# Shaping a minibinder for a thioredoxin-like surface

The binder covers a largely hydrophobic patch on a thioredoxin domain-containing protein from Bacillota. A helix and adjoining loop present methionines and a valine, bordered by aspartates, arginines and a tryptophan.

Target sequence: MKEYMNVINNAEAFYKACASEGKNVFVFSANWCPDCRFLEGFFEDVVKEYTAKGFTFYYVDRDQCMDVCVDLMIMGIPSFVIYLNGKESNRFVSKQRKTREEIEQFLNQVNQ

Starting minibinder, 87 residues: EVFRFKNVSEEKIKEIEERIRELAREKMGEDVEFSVKKRDEKETALVIRKGDEIGFLGIDDNEVEGVMSTSREFERKAYEIIEELAQ

Here is the predicted structure of the unmutated complex.
């Protein structure tokens, strides 16, 4: 997953990225997480499609960014948070694995 | 599998919190720090810190949302406590 997303390894990097203009998607994950690995079957294609629609994707390592998880109260992975022009727009937070269709529906909630 | 335990009595919530605080002191030392964080009126988390070690769990008056920690051993043991008491 890291090879096609912008990697975030600390809180400073996270808060710089989420203050950016545009549609910024933060994917909270860890390499040991089975439900996160489930995404690898399709998620590169999702990233390509939605990058073409103006989204920017960030991989947030849960263990290196636990402070961020506390600050945002991310209680499970894989989880998704969208920042629109520096402000949180919507989130898809849970421990449950998420299907391609669920993730696409979530991303489509962001107009423009 | 299950991140949220619903309809947990206030007595069990207090017991869970007490057991988690005790676990944190046992694993991280008596100087471990505790704080409470709220996101909304209903979202409350107990935050546990010792240096670079961080743990937290969502806990309010009738639900527990789970636990995450930089220590997977602490996370596992904390989850066992919650699962035992939230029945």
């Amino acid at each position: 997953m890291k090879e096609y997303m912008n990697v975030i390894n600390n809180a400073e990097a996270f808060y710089k990225a989420c203050a950016s203009e545009g549609k910024n998607v933060f994917v909270f994950s860890a390499n040991w997480c089975p439900d996160c690995r489930f995404l690898e079957g399709f998620f590169e294609d999702v990233v390509k499609e939605y990058t073409a629609k103006g989204f920017t994707f960030y991989y947030v390592d849960r263990d290196q960014c636990m402070d961020v998880c506390v600050d945002l109260m991310i209680m499970g992975i894989p989880s998704f948070v969208i920042y629109l022009n520096g402000k949180e727009s919507n989130r898809f937070v849970s421990k449950q694995r998420k299907t391609r269709e669920e993730i696409e529906q979530f991303l489509n909630q962001v107009n423009q | 599998e299950v991140f949220r335990f619903k309809n947990v009595s206030e007595e069990k919530i207090k017991e869970i919190e007490e057991r988690i605080r005790e676990l944190a002191r046992e694993k991280m030392g008596e100087d471990v720090e505790f704080s409470v964080k709220k996101r909304d009126e209903k979202e409350t988390a107990l935050v546990i810190r010792k240096g670079d070690e961080i743990g937290f769990l969502g806990i309010d008056d009738n639900e527990v949302e789970g636990v995450m920690s930089t220590s997977r051993e602490f996370e596992r043991k904390a989850y066992e406590i919650i699962e035992e008491l939230a029945q």

All structures and binding effects here are model predictions, and experiments might show otherwise. Each step makes substitutions in the baseline, the best binder so far. Target residues are marked as such; all others belong to the binder.

## The rim of the patch

Problem: Lys37 touches target Val70, Asp71 and Met73, while Arg72 rests against target Trp32. What happens with arginine in place of Lys37 and leucine in place of Arg72?

Solution: By the model, binding is about as likely as before, so the baseline stays. Arg37 trades contact with target Met73 for a salt bridge to target Asp71, and Leu72 still meets the tryptophan. Gains and losses may cancel.

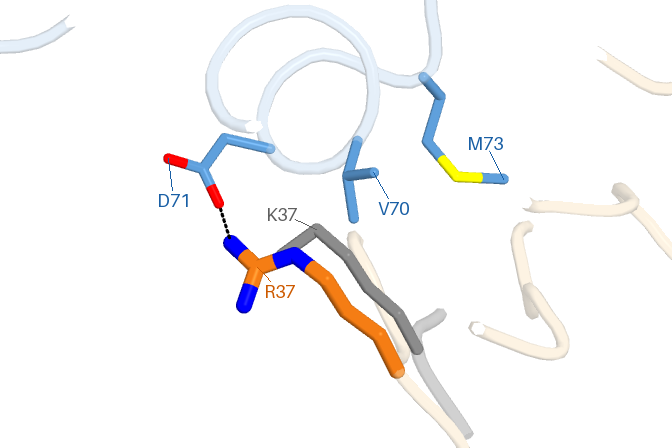
Arginine (new, orange) in place of Lys37 (old, gray), beside target Val70, Asp71 and Met73 (blue). In every panel, a dashed line is a polar contact in that particular model; some don't hold up in repeat predictions, and the text doesn't count them.

Problem: Glu43 grazes target Met73, and Thr70 lies against target Met66. What about arginine in place of Glu43 and isoleucine in place of Thr70?

Solution: This design is more likely to bind, by the model, and both substitutions enter the baseline. Arg43 makes no lasting contact, while Ile70 keeps target Met66. A nonpolar loop residue plausibly suits methionine better, though neither substitution is tested alone.

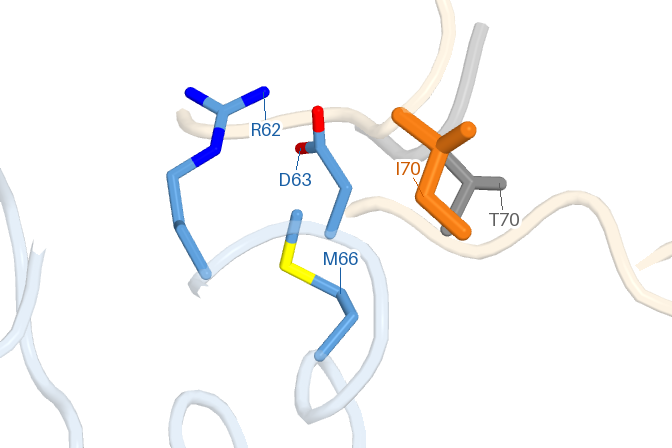
Isoleucine in place of Thr70, near target Arg62, Asp63 and Met66.

Problem: Arg39 touches target Met73 near the like charge of target Arg91, and Glu75 forms a salt bridge with target Arg62. How do tryptophan in place of Arg39 and glutamine in place of Glu75 fare?

Solution: Predicted binding becomes far less likely, with no reliable placement of the binder. Neutralizing the glutamate may be costly, or tryptophan may be too bulky.

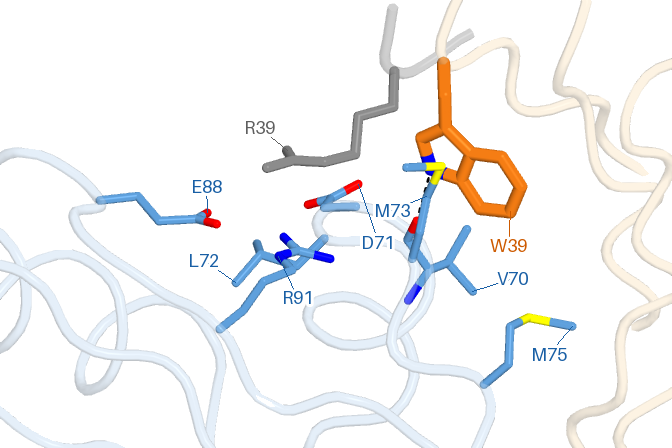
Tryptophan in place of Arg39, near target Met73, Glu88 and Arg91.

Problem: Ser69 makes a backbone hydrogen bond to target Arg62, and Arg72 meets target Trp32. What follows from tyrosine in place of Ser69 and phenylalanine in place of Arg72?

Solution: The model finds this variant far less likely to bind and cannot settle on its position. Two added rings might crowd this edge.

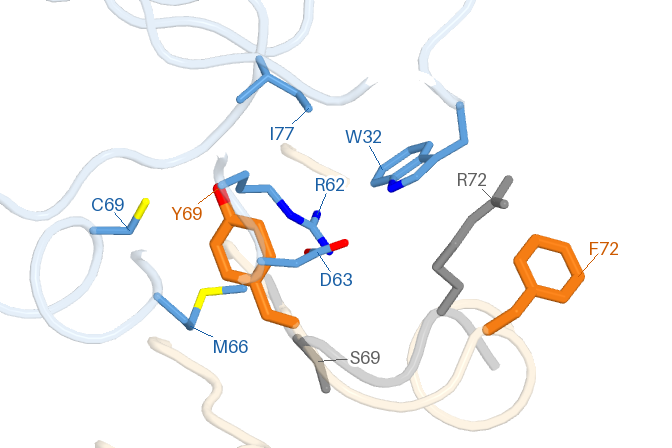
Tyrosine in place of Ser69 and phenylalanine in place of Arg72, overlaid on the baseline pose near target Trp32 and Arg62.

## The sheet face and its flanks

Problem: Arg49 pairs with target Asp67, while Phe56, on the third strand, nestles among target Met66, Cys69, Val70, Met73 and Met75. What do alanine in place of Arg49 and tryptophan in place of Phe56 do?

Solution: They make binding far less likely in the model, leaving the complex uncertain. Alanine cannot form the salt bridge, and the larger ring may not fit.

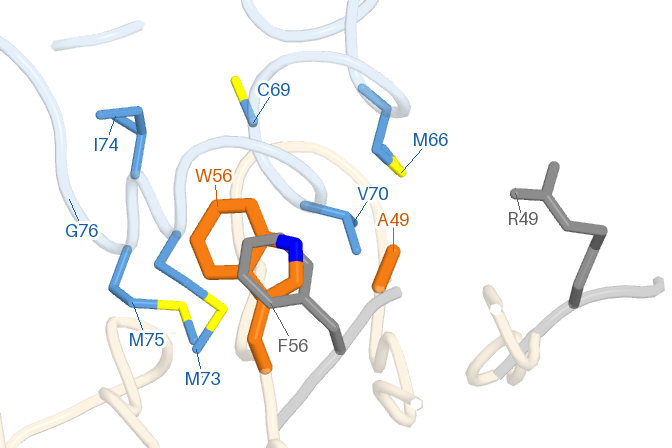
Tryptophan in place of Phe56 and alanine in place of Arg49, with target Met66, Val70 and Met75.

Problem: Phe56 occupies that hydrophobic cluster, and Glu65 brushes target Met73 and Met75. What about isoleucine in place of Phe56 and arginine in place of Glu65?

Solution: The design is far less likely to bind, by the model, and no dependable arrangement emerges. Isoleucine may underfill the ring's space, while arginine brings a long, charged chain toward nonpolar neighbors.

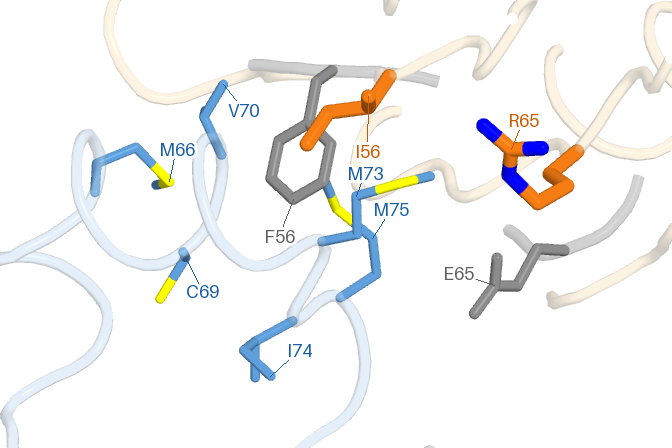
Isoleucine in place of Phe56 and arginine in place of Glu65, near target Met73 and Met75.

Problem: Val47 just reaches target Val70, and Arg72 leans on target Trp32. What comes of tyrosine in place of Val47 and valine in place of Arg72?

Solution: Binding is predicted to be far less likely. With no trustworthy structure, the cause is open: tyrosine could crowd the target helix, or valine fall short of the tryptophan.

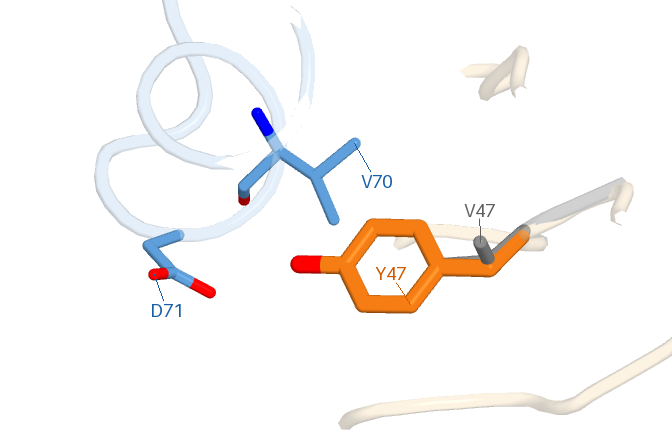
Tyrosine in place of Val47, overlaid on the baseline pose near target Val70 and Asp71.

Problem: Ser69 bonds through its backbone to target Arg62, and Arg72 contacts target Trp32. How do glutamate in place of Ser69 and phenylalanine in place of Arg72 fare?

Solution: The model rates binding far less likely and leaves the placement unresolved. Both Ser69 variants so far include Phe72, so either position could be responsible.

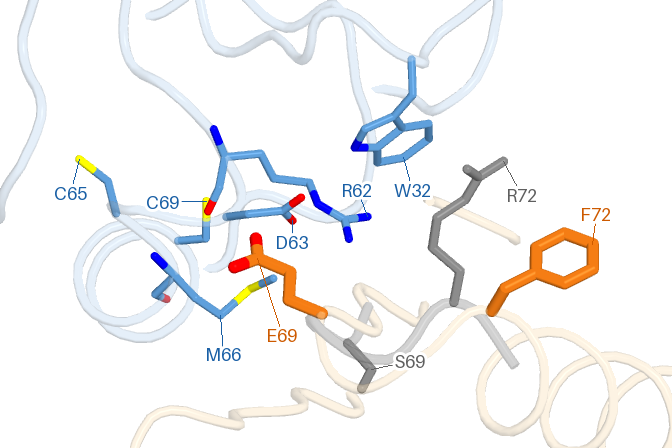
Glutamate in place of Ser69 and phenylalanine in place of Arg72, overlaid on the baseline pose near target Trp32, Arg62 and Asp63.

Problem: Phe56 covers the central cluster and shares target Met66 with Ile70. What happens with methionine in place of Phe56 and arginine in place of Ile70?

Solution: This pair is less likely to bind, by the model. Met56 keeps the ring's other partners and Arg70 hydrogen-bonds to the backbone of target Asp63, but neither lies against target Met66. That lost packing probably outweighs the new bond.

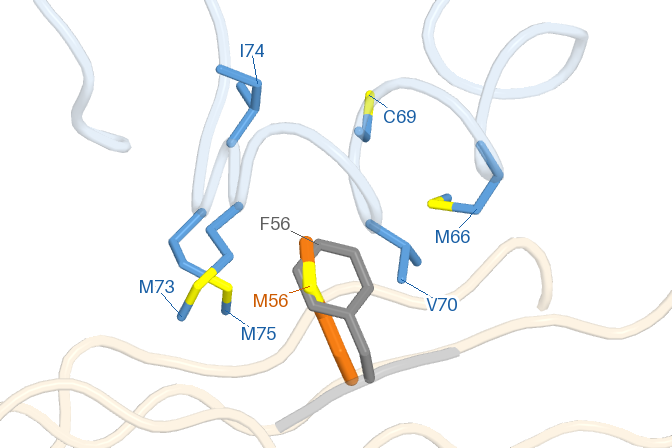
Methionine in place of Phe56, among target Met66, Cys69, Val70 and Met75.

Problem: Arg39 sits against target Met73, and Ser69's backbone holds target Arg62. What about methionine in place of Arg39 and aspartate in place of Ser69?

Solution: Modelled binding is far less likely, with no clear docking position. Every Ser69 replacement has accompanied a large setback, suggesting that serine matters, although none is isolated.

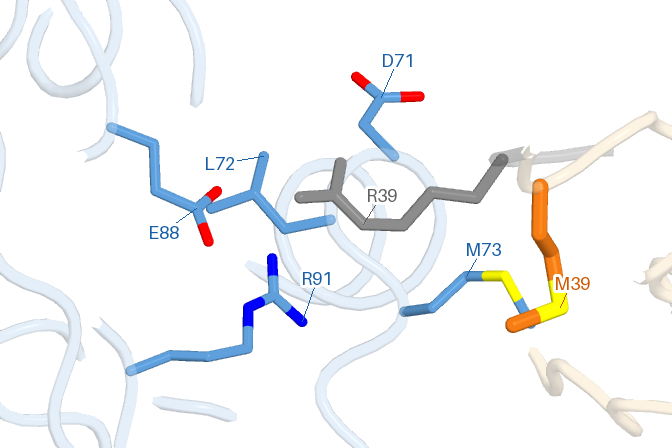
Methionine in place of Arg39, overlaid on the baseline pose near target Met73 and Arg91.

Problem: In this baseline, Lys37 touches target Val70 and forms a salt bridge with target Asp71, while Phe56 spans the cluster. What follows from arginine in place of Lys37 and isoleucine in place of Phe56?

Solution: The model judges the variant less likely to bind. Arg37 retains just the salt bridge, and Ile56 reaches only target Val70 and Met75. Since Arg37 was tolerated earlier, the missing ring is the likelier cause.

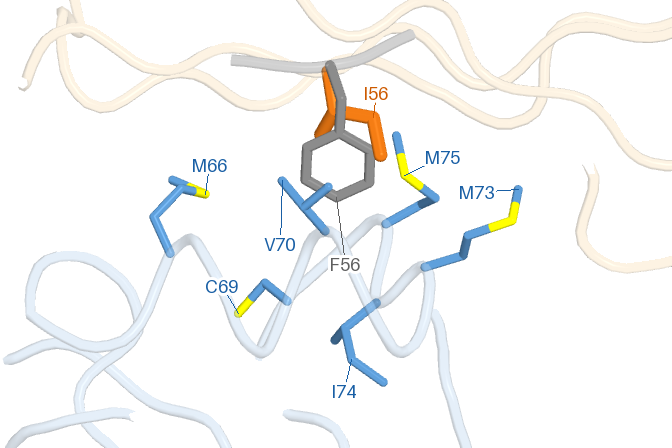
Isoleucine in place of Phe56, with target Met66, Val70 and Met75.

## The helix and loop at the edges

Problem: From the binder's second helix, Arg72 meets target Trp32 and Glu75 pairs with target Arg62. What do glutamate in place of Arg72 and aspartate in place of Glu75 do?

Solution: Binding becomes far less likely, by the model, and the geometry is uncertain. Aspartate may be too short for the salt bridge, or the charge reversal may be unfavorable.

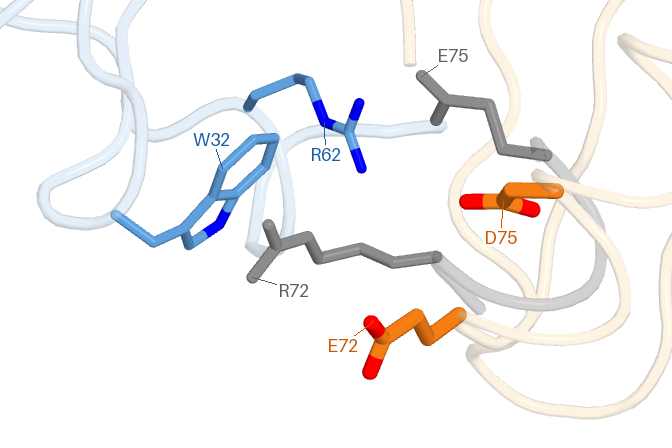
Glutamate in place of Arg72 and aspartate in place of Glu75, overlaid on the baseline pose near target Trp32 and Arg62.

Problem: Arg39 touches target Met73 close to target Arg91, and Glu65 skims target Met73 and Met75. How do phenylalanine in place of Arg39 and leucine in place of Glu65 fare?

Solution: The model finds this design far more likely to bind, and both substitutions join the baseline. Phe39 lies against target Asp71 and Met73, and Leu65 against target Met73 and Met75, though Lys37 and Phe56 give up some packing. Together the substitutions probably bury the methionines better and relieve charge repulsion.

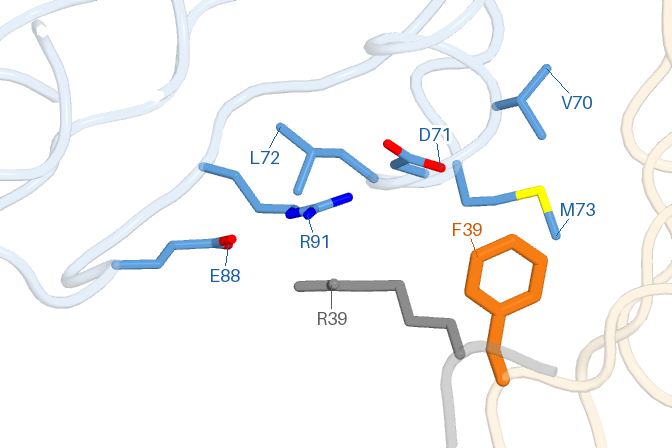
Phenylalanine in place of Arg39, near target Asp71, Met73 and Arg91.

## The strands over the methionines

Problem: Phe56 now contacts target Met66, Cys69, Val70 and Met75, while Gly58 scarcely reaches target Met73 and Met75. What about tyrosine in place of Phe56 and valine in place of Gly58?

Solution: Predicted binding is far less likely. Tyr56 hydrogen-bonds to the backbone of target Cys69 and Ile74 but loses target Met75. Val58 meets target Met73 and Met75, while Leu65 loses the former. The added bulk may disturb a close fit.

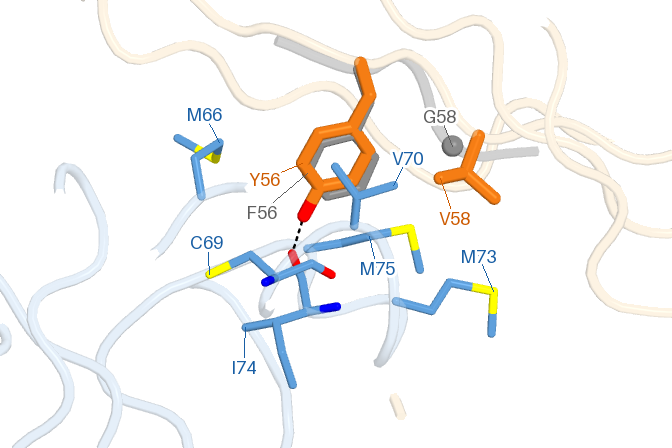
Tyrosine in place of Phe56 and valine in place of Gly58, near target Cys69, Ile74 and Met75.

Problem: Ile54 rests on target Met66, and Gly66 grazes target Met75. What happens with arginine in place of Ile54 and valine in place of Gly66?

Solution: By the model, the variant is far less likely to bind. Arg54 adds a salt bridge to target Asp67, and Val66 meets target Met75, but Phe56 and Leu65 both lose that methionine. Valine may wedge the surfaces apart.

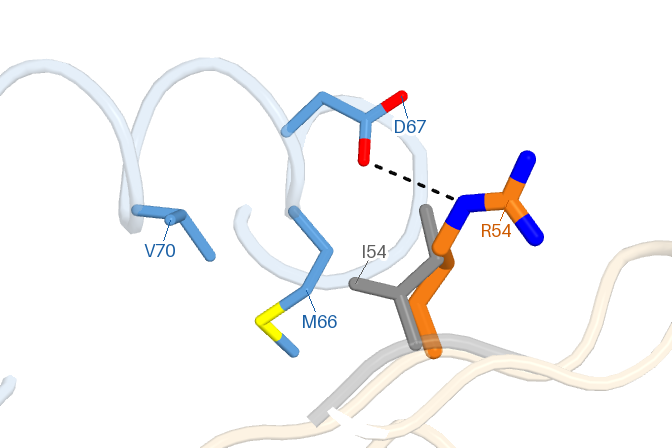
Arginine in place of Ile54, beside target Met66, Asp67 and Val70.

Problem: Ile59 brushes target Met73, and Ile70 contacts target Met66. What comes of leucine in place of Ile59 and threonine in place of Ile70?

Solution: Binding is less likely in the model. Leu59 has no stable partner, Thr70 touches target Asp63 and Met66, and Leu65 loses target Met75. This fits a preference for isoleucine at binder position 70, though Leu59 may contribute.

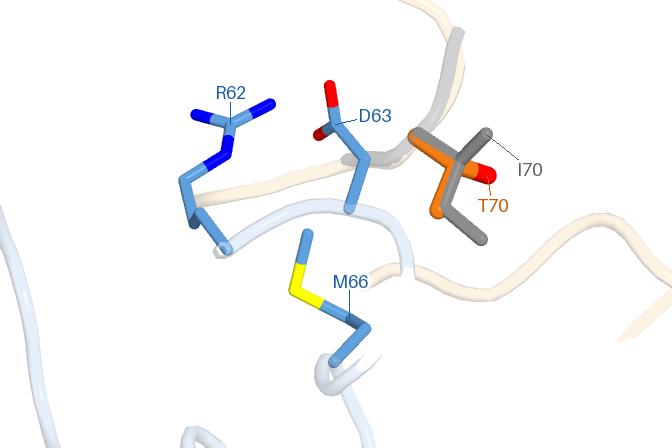
Threonine in place of Ile70, near target Arg62, Asp63 and Met66.

Problem: Ile54 meets target Met66, and Arg72 meets target Trp32. What do lysine in place of Ile54 and asparagine in place of Arg72 do?

Solution: They leave the design less likely to bind, by the model. Both contacts persist and Lys54 pairs with target Asp67, but Arg49 loses that partner and Ile70 loses target Met66. The new salt bridge seems merely to replace an existing one.

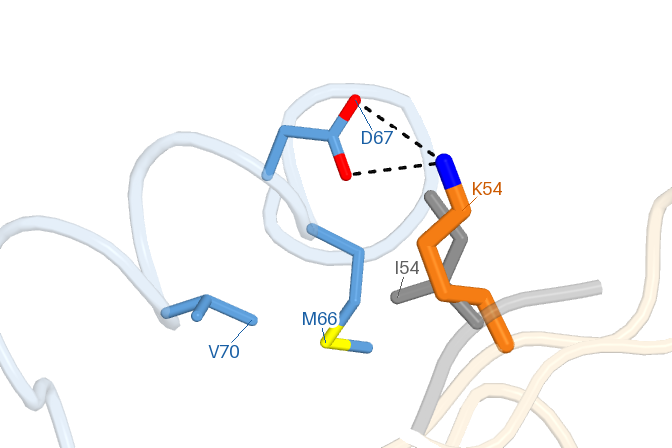
Lysine in place of Ile54, beside target Met66 and Asp67.

Problem: Phe56 fills the cluster, while Leu57 hardly contacts target Met75. How do isoleucine in place of Phe56 and alanine in place of Leu57 fare?

Solution: The model rates binding far less likely. Ile56 misses target Met66 and Cys69, and Ala57 remains marginal. Reduced coverage probably hurts, and alanine might also loosen the binder's own core.

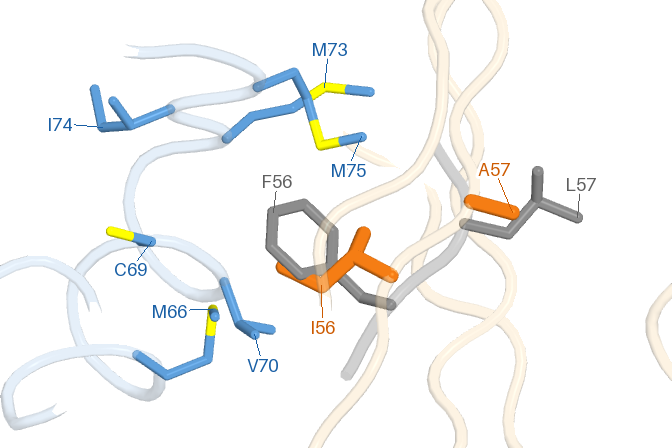
Isoleucine in place of Phe56 and alanine in place of Leu57, with target Met66, Cys69 and Met75.

Problem: Phe56 spans the cluster, and Leu65 covers target Met73 and Met75. What about leucine in place of Phe56 and tyrosine in place of Leu65?

Solution: This variant is predicted to be far less likely to bind. Leu56 keeps only target Val70 and Met75, and Tyr65 merely skims target Met73. Hydrophobic packing appears to thin at both positions.

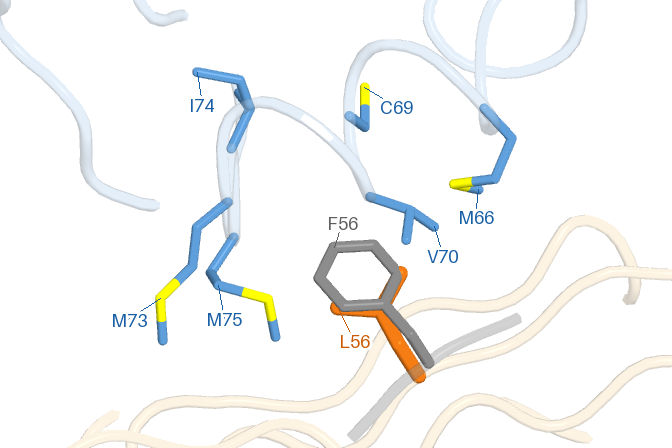
Leucine in place of Phe56, with target Met66, Val70 and Met75.

## The whole interface

The best design carries phenylalanine in place of Arg39, arginine in place of Glu43, leucine in place of Glu65 and isoleucine in place of Thr70. By the model, it is far more likely to bind than the start, with a confidently predicted interface.

Final sequence: EVFRFKNVSEEKIKEIEERIRELAREKMGEDVEFSVKKFDEKRTALVIRKGDEIGFLGIDDNEVLGVMSISREFERKAYEIIEELAQ

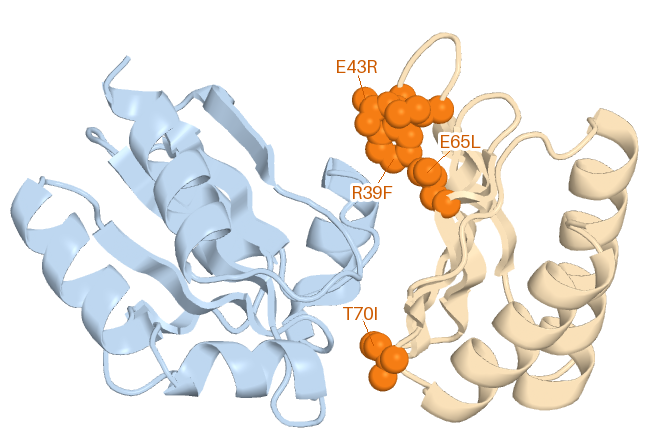
The final complex, with the target pale blue, the binder pale orange and substituted side chains as orange spheres.

The predictions favor a hydrophobic center: Phe56 and Met68 over target Met66, Cys69 and Met75, Phe39 and Leu65 around target Met73, and Ile54 and Ile70 against target Met66. At the rim, they favor keeping Lys37 and Arg49 opposite target Asp71 and Asp67, Glu75 and the Ser69 backbone at target Arg62, and a side chain that reaches target Trp32.

Because the substitutions come in pairs, individual preferences remain inferences. Still, the predictions argue against replacing Phe56 or Ser69, enlarging Gly58 or Gly66, shortening or neutralizing Glu75, and gaining polar bonds at the expense of packing against the target's methionines.